An antibody Fv against a PemK-like protein

The starting design was an antibody Fv whose heavy-chain loops lay across the strands of a PemK-like protein from Oscillospiraceae, while its light-chain loops reached mainly into the target's loops. All structures and outcomes here came from computer prediction, and none was confirmed by experiment.

Target: MKIWEIWFAKFPFEEDPSIEKERPVIILNVDPLEVLSVKVTSHKIRNEDEYDIAIEHWQEAGLRKPSVARISKAMFLDNNKFEYKIGTLHDDDKVSIFTKYKEYIERNN

Starting design: VH: EVQLVESGGGLVQPKGSLKLSCAASGFTFSQLPMNWVRQAPGKGLEWVARISTPQAEYVTYYADSVKDRFTISRDDSQSMLYLQMNNLKTEDTAMYYCVRNPFDYWGQGTSVTVSS VL: DIQMTQSPASLSASVGETVTITCRASGNIDDDLAWFQQKQGKSPQLLVYNADGLEDGVPSRFSGSGSGTQYSLKINSLQPEDFGSYYCQHSFTYPLTFGGGTKLEIK

Folding the sequences together gives this model.
Amino acid sequence: MKIWEIWFAKFPFEEDPSIEKERPVIILNVDPLEVLSVKVTSHKIRNEDEYDIAIEHWQEAGLRKPSVARISKAMFLDNNKFEYKIGTLHDDDKVSIFTKYKEYIERNN
Amino acid sequence: EVQLVESGGGLVQPKGSLKLSCAASGFTFSQLPMNWVRQAPGKGLEWVARISTPQAEYVTYYADSVKDRFTISRDDSQSMLYLQMNNLKTEDTAMYYCVRNPFDYWGQGTSVTVSS
Amino acid sequence: DIQMTQSPASLSASVGETVTITCRASGNIDDDLAWFQQKQGKSPQLLVYNADGLEDGVPSRFSGSGSGTQYSLKINSLQPEDFGSYYCQHSFTYPLTFGGGTKLEIK
């Protein structure tokens, strides 16, 4: 697993975190014990979620539908939560997503 | 071309055992979870079991109806999926399909009949 | 366990008609729903993934919709090759479960 890769992984369900659903995630950092991951969804951008960002080059990244990075739901996942690699972010999306992630961290940490 | 070819079905007595095989080709087998799905004669589809990838440490999942009797396994070096079926019951009579995640490719099926 | 209730169990329609098959989950499945077609004596084939994603090679007269617990498969302008059985399936939590199926027959 490497930074900017998109993987299919078990991710806590937003409405009930005791449930894990398998979904695409973007890898933002890889540590020995855990992987910083951003939720990817094909649901539309939500008005109350100012850190949603469209993945403009979703098809080149290996995604099957127009997709959104939900940066407010970034979290660390254990290595065994990852099932398989879907692809890698396009360079333009790396820049836009990382910029939005830094903004999120600065305002919420 | 993606192909999934099941084998090992047949006639078996209740409480007997049978091992199904599925030969996979046309894709990198170790990169995807694999499933078994069954269909009793004239009935609907029932998910039976799933095995994950090496990255996910080959974690397995089972339907309650087969738990502790069936064992799913895979050999990634030979691109083979297996289903060991023990303590078979008449309700296990079905066509058994090998299915690639995310359920986009299905084999032709192998028939299992459990009858005295 | 999440149960899938599929309706109708059978449906008769003529070529050129539009039909809708529905699937209700006993709990939220968050669009983790697929539709399959099974022709007599054949293996199932994936039509729709993630509620509304059309699998490659599936004609555009097929469409999926819905959210939460309620989902539909719509077939516009039925063709002779569309007759067969249809199944929904959720993949939200284990166990994965299928609907009971809908047999679509020529009228």

Residues are numbered sequentially along each chain. Heavy-chain L32 and P33 rested against target Y84, and heavy-chain R50 formed a salt bridge with target E22. Light-chain F92 lay among target F13, I19 and K21, while light-chain D30, D32, D52 and E55 met the target's basic K21, R23, K65 and R64. Each mutant was built on the best design so far, called the template, initially this one.

The first mutant carried heavy-chain N101→F in CDR-H3. Of the two, the template was by far the better predicted binder. The asparagine had only grazed target Y84. An aromatic ring might suit such a neighbour, but the mutant could not be placed reliably, leaving the cause unknown.

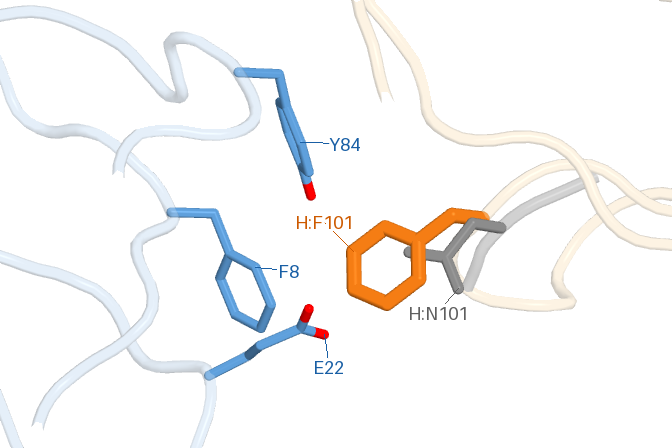
Heavy-chain N101→F near target F8, E22 and Y84, with the old side chain gray, the new one orange and target residues blue. Dashes in these pictures mark polar contacts in a single prediction; some don't hold up in repeat predictions, and the text doesn't count them.

For light-chain F92→L in CDR-L3, the model indicated impaired binding. Leucine kept the contact with target K21 but lost F13 and I19, although neighbouring light-chain T93 picked up I19. The smaller side chain probably could not span this greasy patch as the ring had.

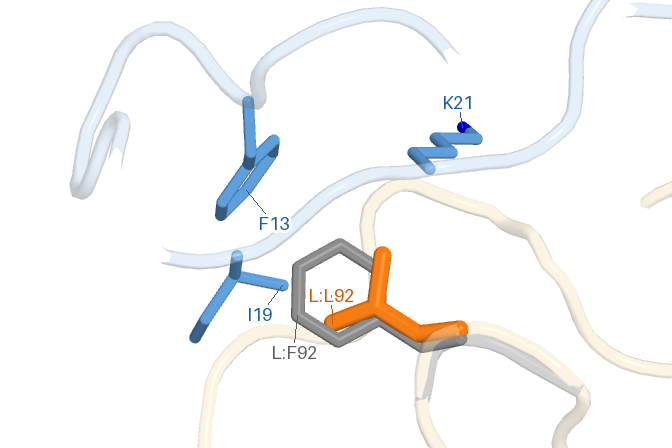
Light-chain F92→L beside target F13, I19 and K21.

Heavy-chain R50→Y with light-chain F92→I, set against the template, was predicted to bind far more weakly. Tyrosine lacked the charge that had paired with target E22, and isoleucine lacked the ring that had covered F13, I19 and K21. No dependable pose emerged, and the blame could not be divided.

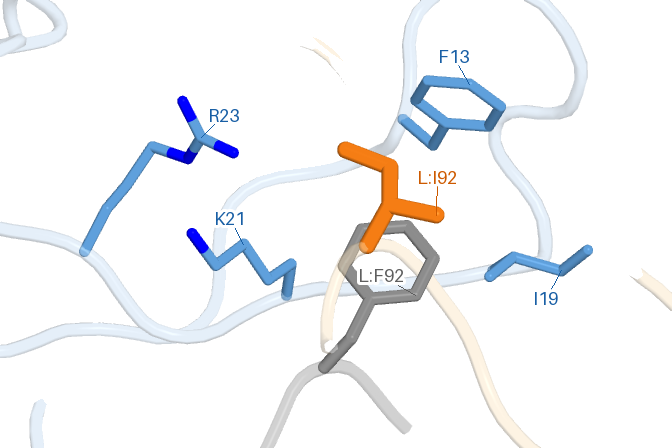
Light-chain F92→I with target F13, I19, K21 and R23.

What heavy-chain L32→Y and Q55→L did, together with light-chain F92→W, was sharply reduce predicted binding. The side chains facing target Y84 and F13 both grew bulkier. Heavy-chain Q55 had touched target W7 and F82 and hydrogen-bonded to the backbone of N79, a bond leucine's side chain cannot make. Placement was uncertain, and any of these changes could have been responsible.

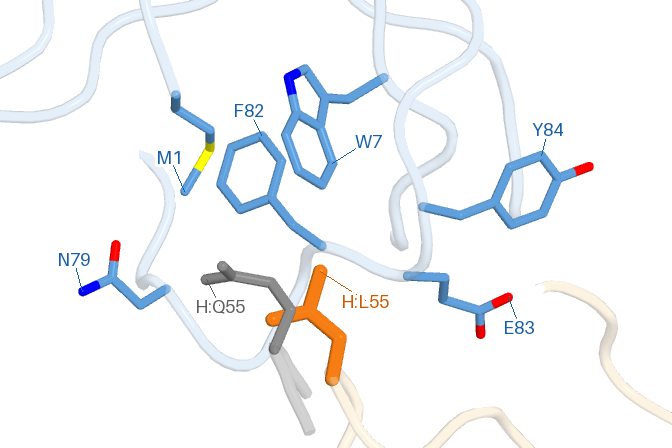
Heavy-chain Q55→L among target W7, N79, F82, E83 and Y84.

Between the template and light-chain G53→L, the prediction strongly favored the template. This CDR-L2 glycine had only brushed target K65. Leucine may have crowded the site or strained a loop that relied on glycine's flexibility, but no trustworthy pose was available to check.

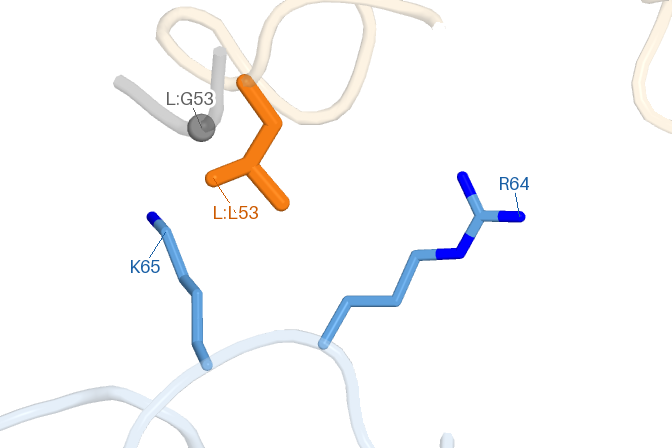
Light-chain G53→L near target R64 and K65.

Heavy-chain E57→Q with light-chain Y49→W gave impaired binding in the model. Heavy-chain position 57 stayed in marginal contact with target N80. The tryptophan, a framework residue, still lay against target R64 and K65 but lacked the tyrosine's hydrogen bond to the R64 backbone. That loss was a plausible cause, though neither mutation was tested alone.

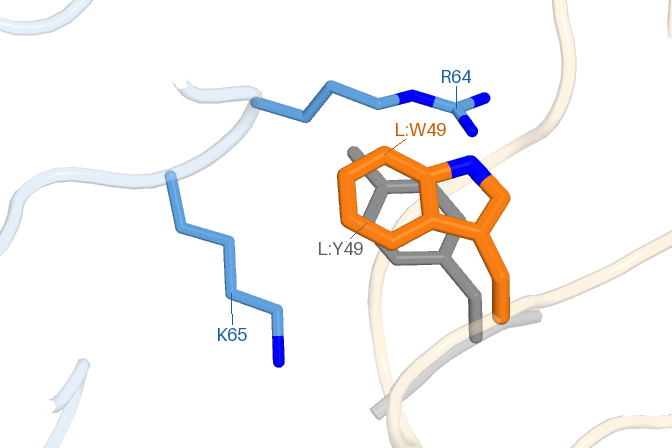
Light-chain Y49→W beside target R64 and K65.

Heavy-chain R50→M and S52→G with light-chain E55→W came out far weaker than the template in predicted binding. The serine had scarcely reached target E83, but the arginine and glutamate had formed salt bridges with target E22 and R64. Removing those charges may have unanchored both chains, although the mutant's pose was too uncertain to show this.

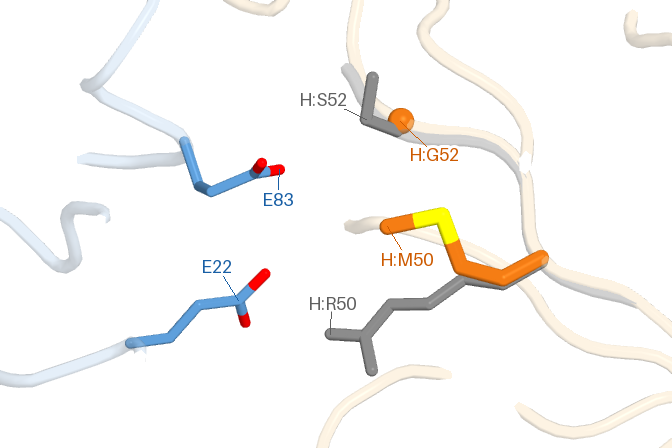
Heavy-chain R50→M and S52→G near target E22 and E83, with the mutant laid onto the template's pose.

The effect of heavy-chain P54→E and Q55→N in CDR-H2 was to boost predicted binding. Position 54 made no lasting contact before or after. The shorter amide at 55 kept target W7 and the bond to the N79 backbone, and exchanged packing against F82 for a hydrogen bond to its backbone. Heavy-chain S52 and N101 also gained hydrogen bonds, to target E83 and Y84 respectively. The loop may have settled more closely, through either mutation or both. This mutant became the template.

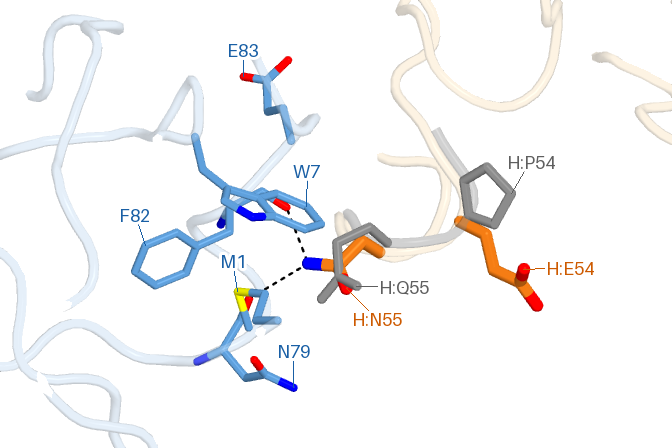
Heavy-chain Q55→N and P54→E near target W7, N79, F82 and E83.

Heavy-chain N101→F was then tried on this background. Of the two designs, the template was much the better predicted binder. The ring reached target F8 and Y84, but the asparagine's hydrogen bond to Y84 disappeared, and heavy-chain P33 and A56 lost contact with target Y84 and E83. The ring seemed to have been accommodated at the expense of nearby packing.

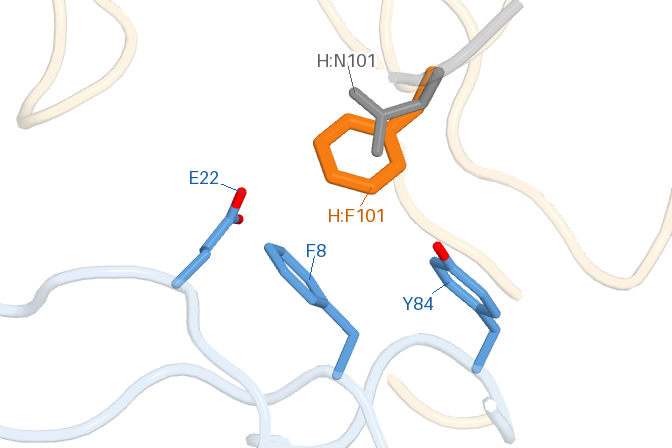
Heavy-chain N101→F beside target F8, E22 and Y84.

For heavy-chain N101→F combined with light-chain S91→T and L96→Y, the model returned improved binding. The ring again met target F8 and Y84, now without displacing heavy-chain P33 and A56. Light-chain position 91 stayed clear of the target, while the formerly uninvolved position 96 hydrogen-bonded to target E22 as light-chain Y94 let go of it. Heavy-chain T53 added bonds to target E83, though light-chain Y49 lost its bond to R64 and heavy-chain R50 came near the like-charged K10.

Comparison with the previous mutant showed that one or both CDR-L3 mutations made the difference, perhaps by reshaping the junction between the chains around the ring. All three mutations entered the template.

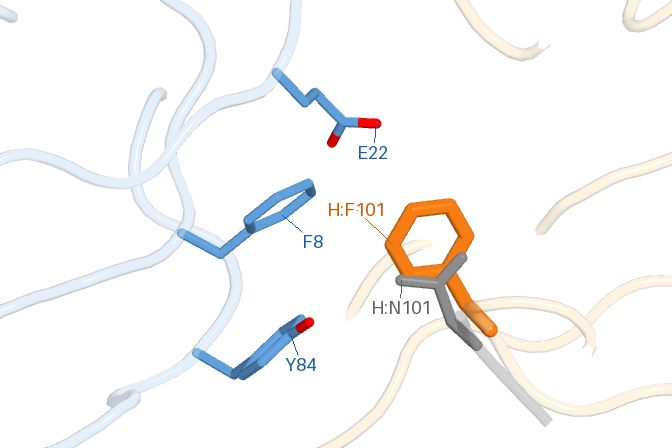
Heavy-chain N101→F in the triple mutant, with target F8, E22 and Y84.

Against this template, light-chain F92→N was predicted to bind far more weakly. The small polar side chain left target F13 and I19 and merely skimmed E20, K21 and E22. Light-chain D30 lost F13, and heavy-chain T53 lost bonds to E83. Light-chain Y94 regained its bond to E22, but this apparently could not replace the hydrophobic cover.

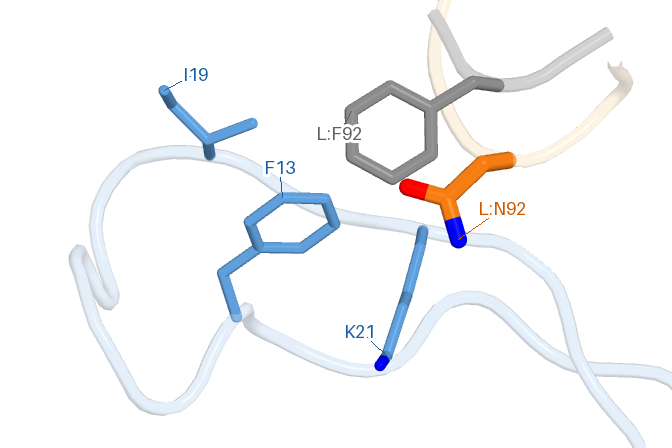
Light-chain F92→N beside target F13, I19 and K21.

What light-chain Y94→P did was raise predicted binding. The tyrosine had by now only grazed target E22, and proline made no consistent contact. Heavy-chain R50 was no longer close to target K10, light-chain D30 traded its backbone hydrogen bond to K21 for packing, and light-chain Y96 lost its bond to E22. Relief of charge repulsion or a stiffer CDR-L3 might have helped, but the contacts did not settle it. The proline was carried forward.

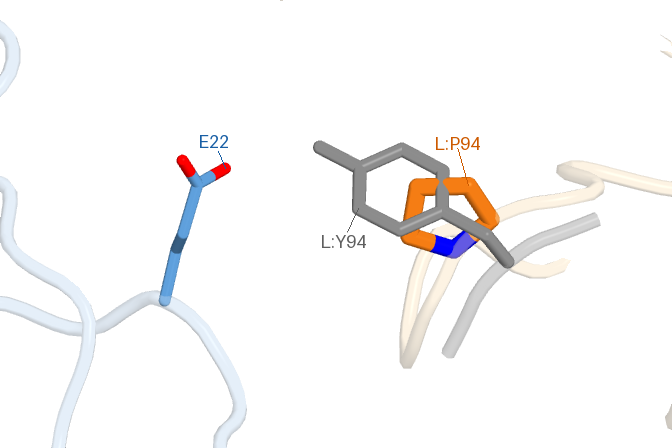
Light-chain Y94→P near target E22.

Of the template and light-chain D31→E in CDR-L1, neither was clearly the better predicted binder. The longer side chain turned a glancing contact with target H43 into packing, and light-chain Y49 recovered its bond to R64, while light-chain D30 lost packing against K21. These changes may have cancelled, and the template was retained.

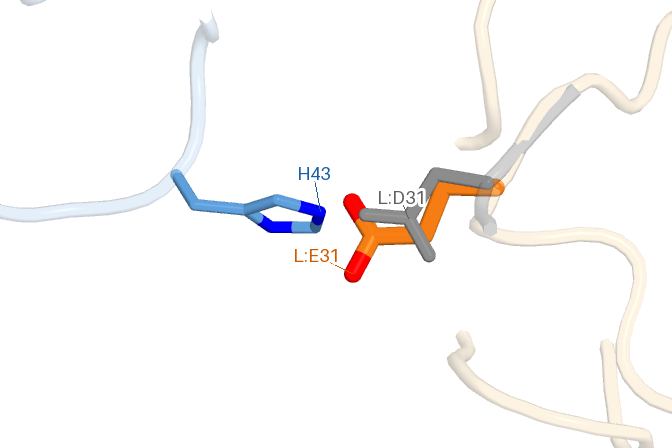
Light-chain D31→E beside target H43.

For heavy-chain V59→N in CDR-H2, modelled binding was essentially unaltered. Valine had hardly reached target K10, and asparagine made no persistent contact, suggesting that little depended on this position. The template stayed.

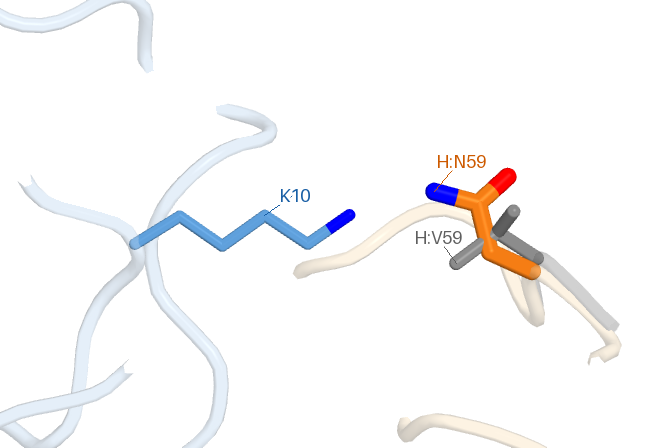
Heavy-chain V59→N near target K10.

Light-chain F92→T, compared with the template, was far weaker in predicted binding. Threonine kept target K21 and made a backbone hydrogen bond with E22, and further hydrogen bonds appeared from heavy-chain N55 and light-chain T93 and Y96. Yet it lost F13 and I19, and light-chain D30 again lost F13. Extra polar contacts seemingly could not make up for the missing ring.

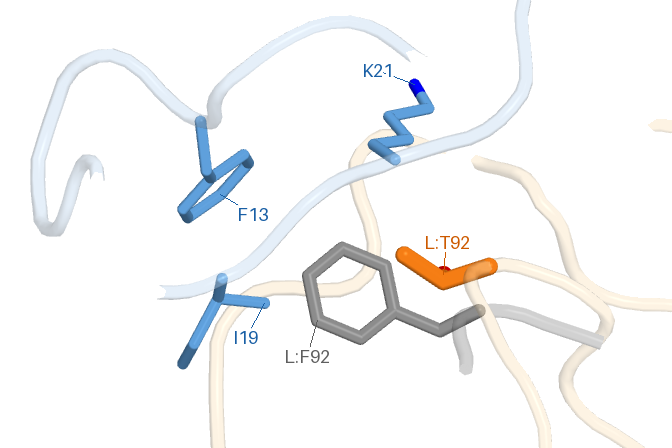
Light-chain F92→T beside target F13, I19 and K21.

The best design was therefore the template carrying heavy-chain P54→E, Q55→N and N101→F and light-chain S91→T, Y94→P and L96→Y. Its interface was confidently modelled, and its predicted binding was far better than at the start.

Final design: VH: EVQLVESGGGLVQPKGSLKLSCAASGFTFSQLPMNWVRQAPGKGLEWVARISTENAEYVTYYADSVKDRFTISRDDSQSMLYLQMNNLKTEDTAMYYCVRFPFDYWGQGTSVTVSS VL: DIQMTQSPASLSASVGETVTITCRASGNIDDDLAWFQQKQGKSPQLLVYNADGLEDGVPSRFSGSGSGTQYSLKINSLQPEDFGSYYCQHTFTPPYTFGGGTKLEIK

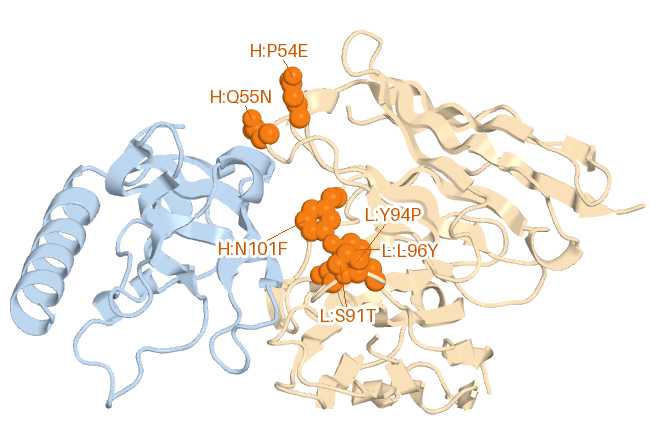
The final complex, with the target pale blue, the binder pale orange and side chains that differ from the start as orange spheres.

The predictions favored phenylalanine at light-chain 92, covering target F13, I19 and K21; smaller or polar replacements fared worse. Around target Y84 they favored heavy-chain L32 and P33, plus a ring at heavy-chain 101 reaching F8, but that ring succeeded only alongside the light-chain 91 and 96 mutations. The preferred CDR-H2 offered hydrogen-bonding S52 and T53 to target E83 and a short amide at 55 beside W7, while CDR-L3 did better with proline at 94.

The favored design also matched charges, with heavy-chain R50 facing target E22 and E83, and light-chain D30, D32, D52 and E55 facing target K21, R23, K65 and R64. The predictions argued against bulk at light-chain 53 and, less firmly because other mutations came along, against removing salt bridges or enlarging light-chain Y49.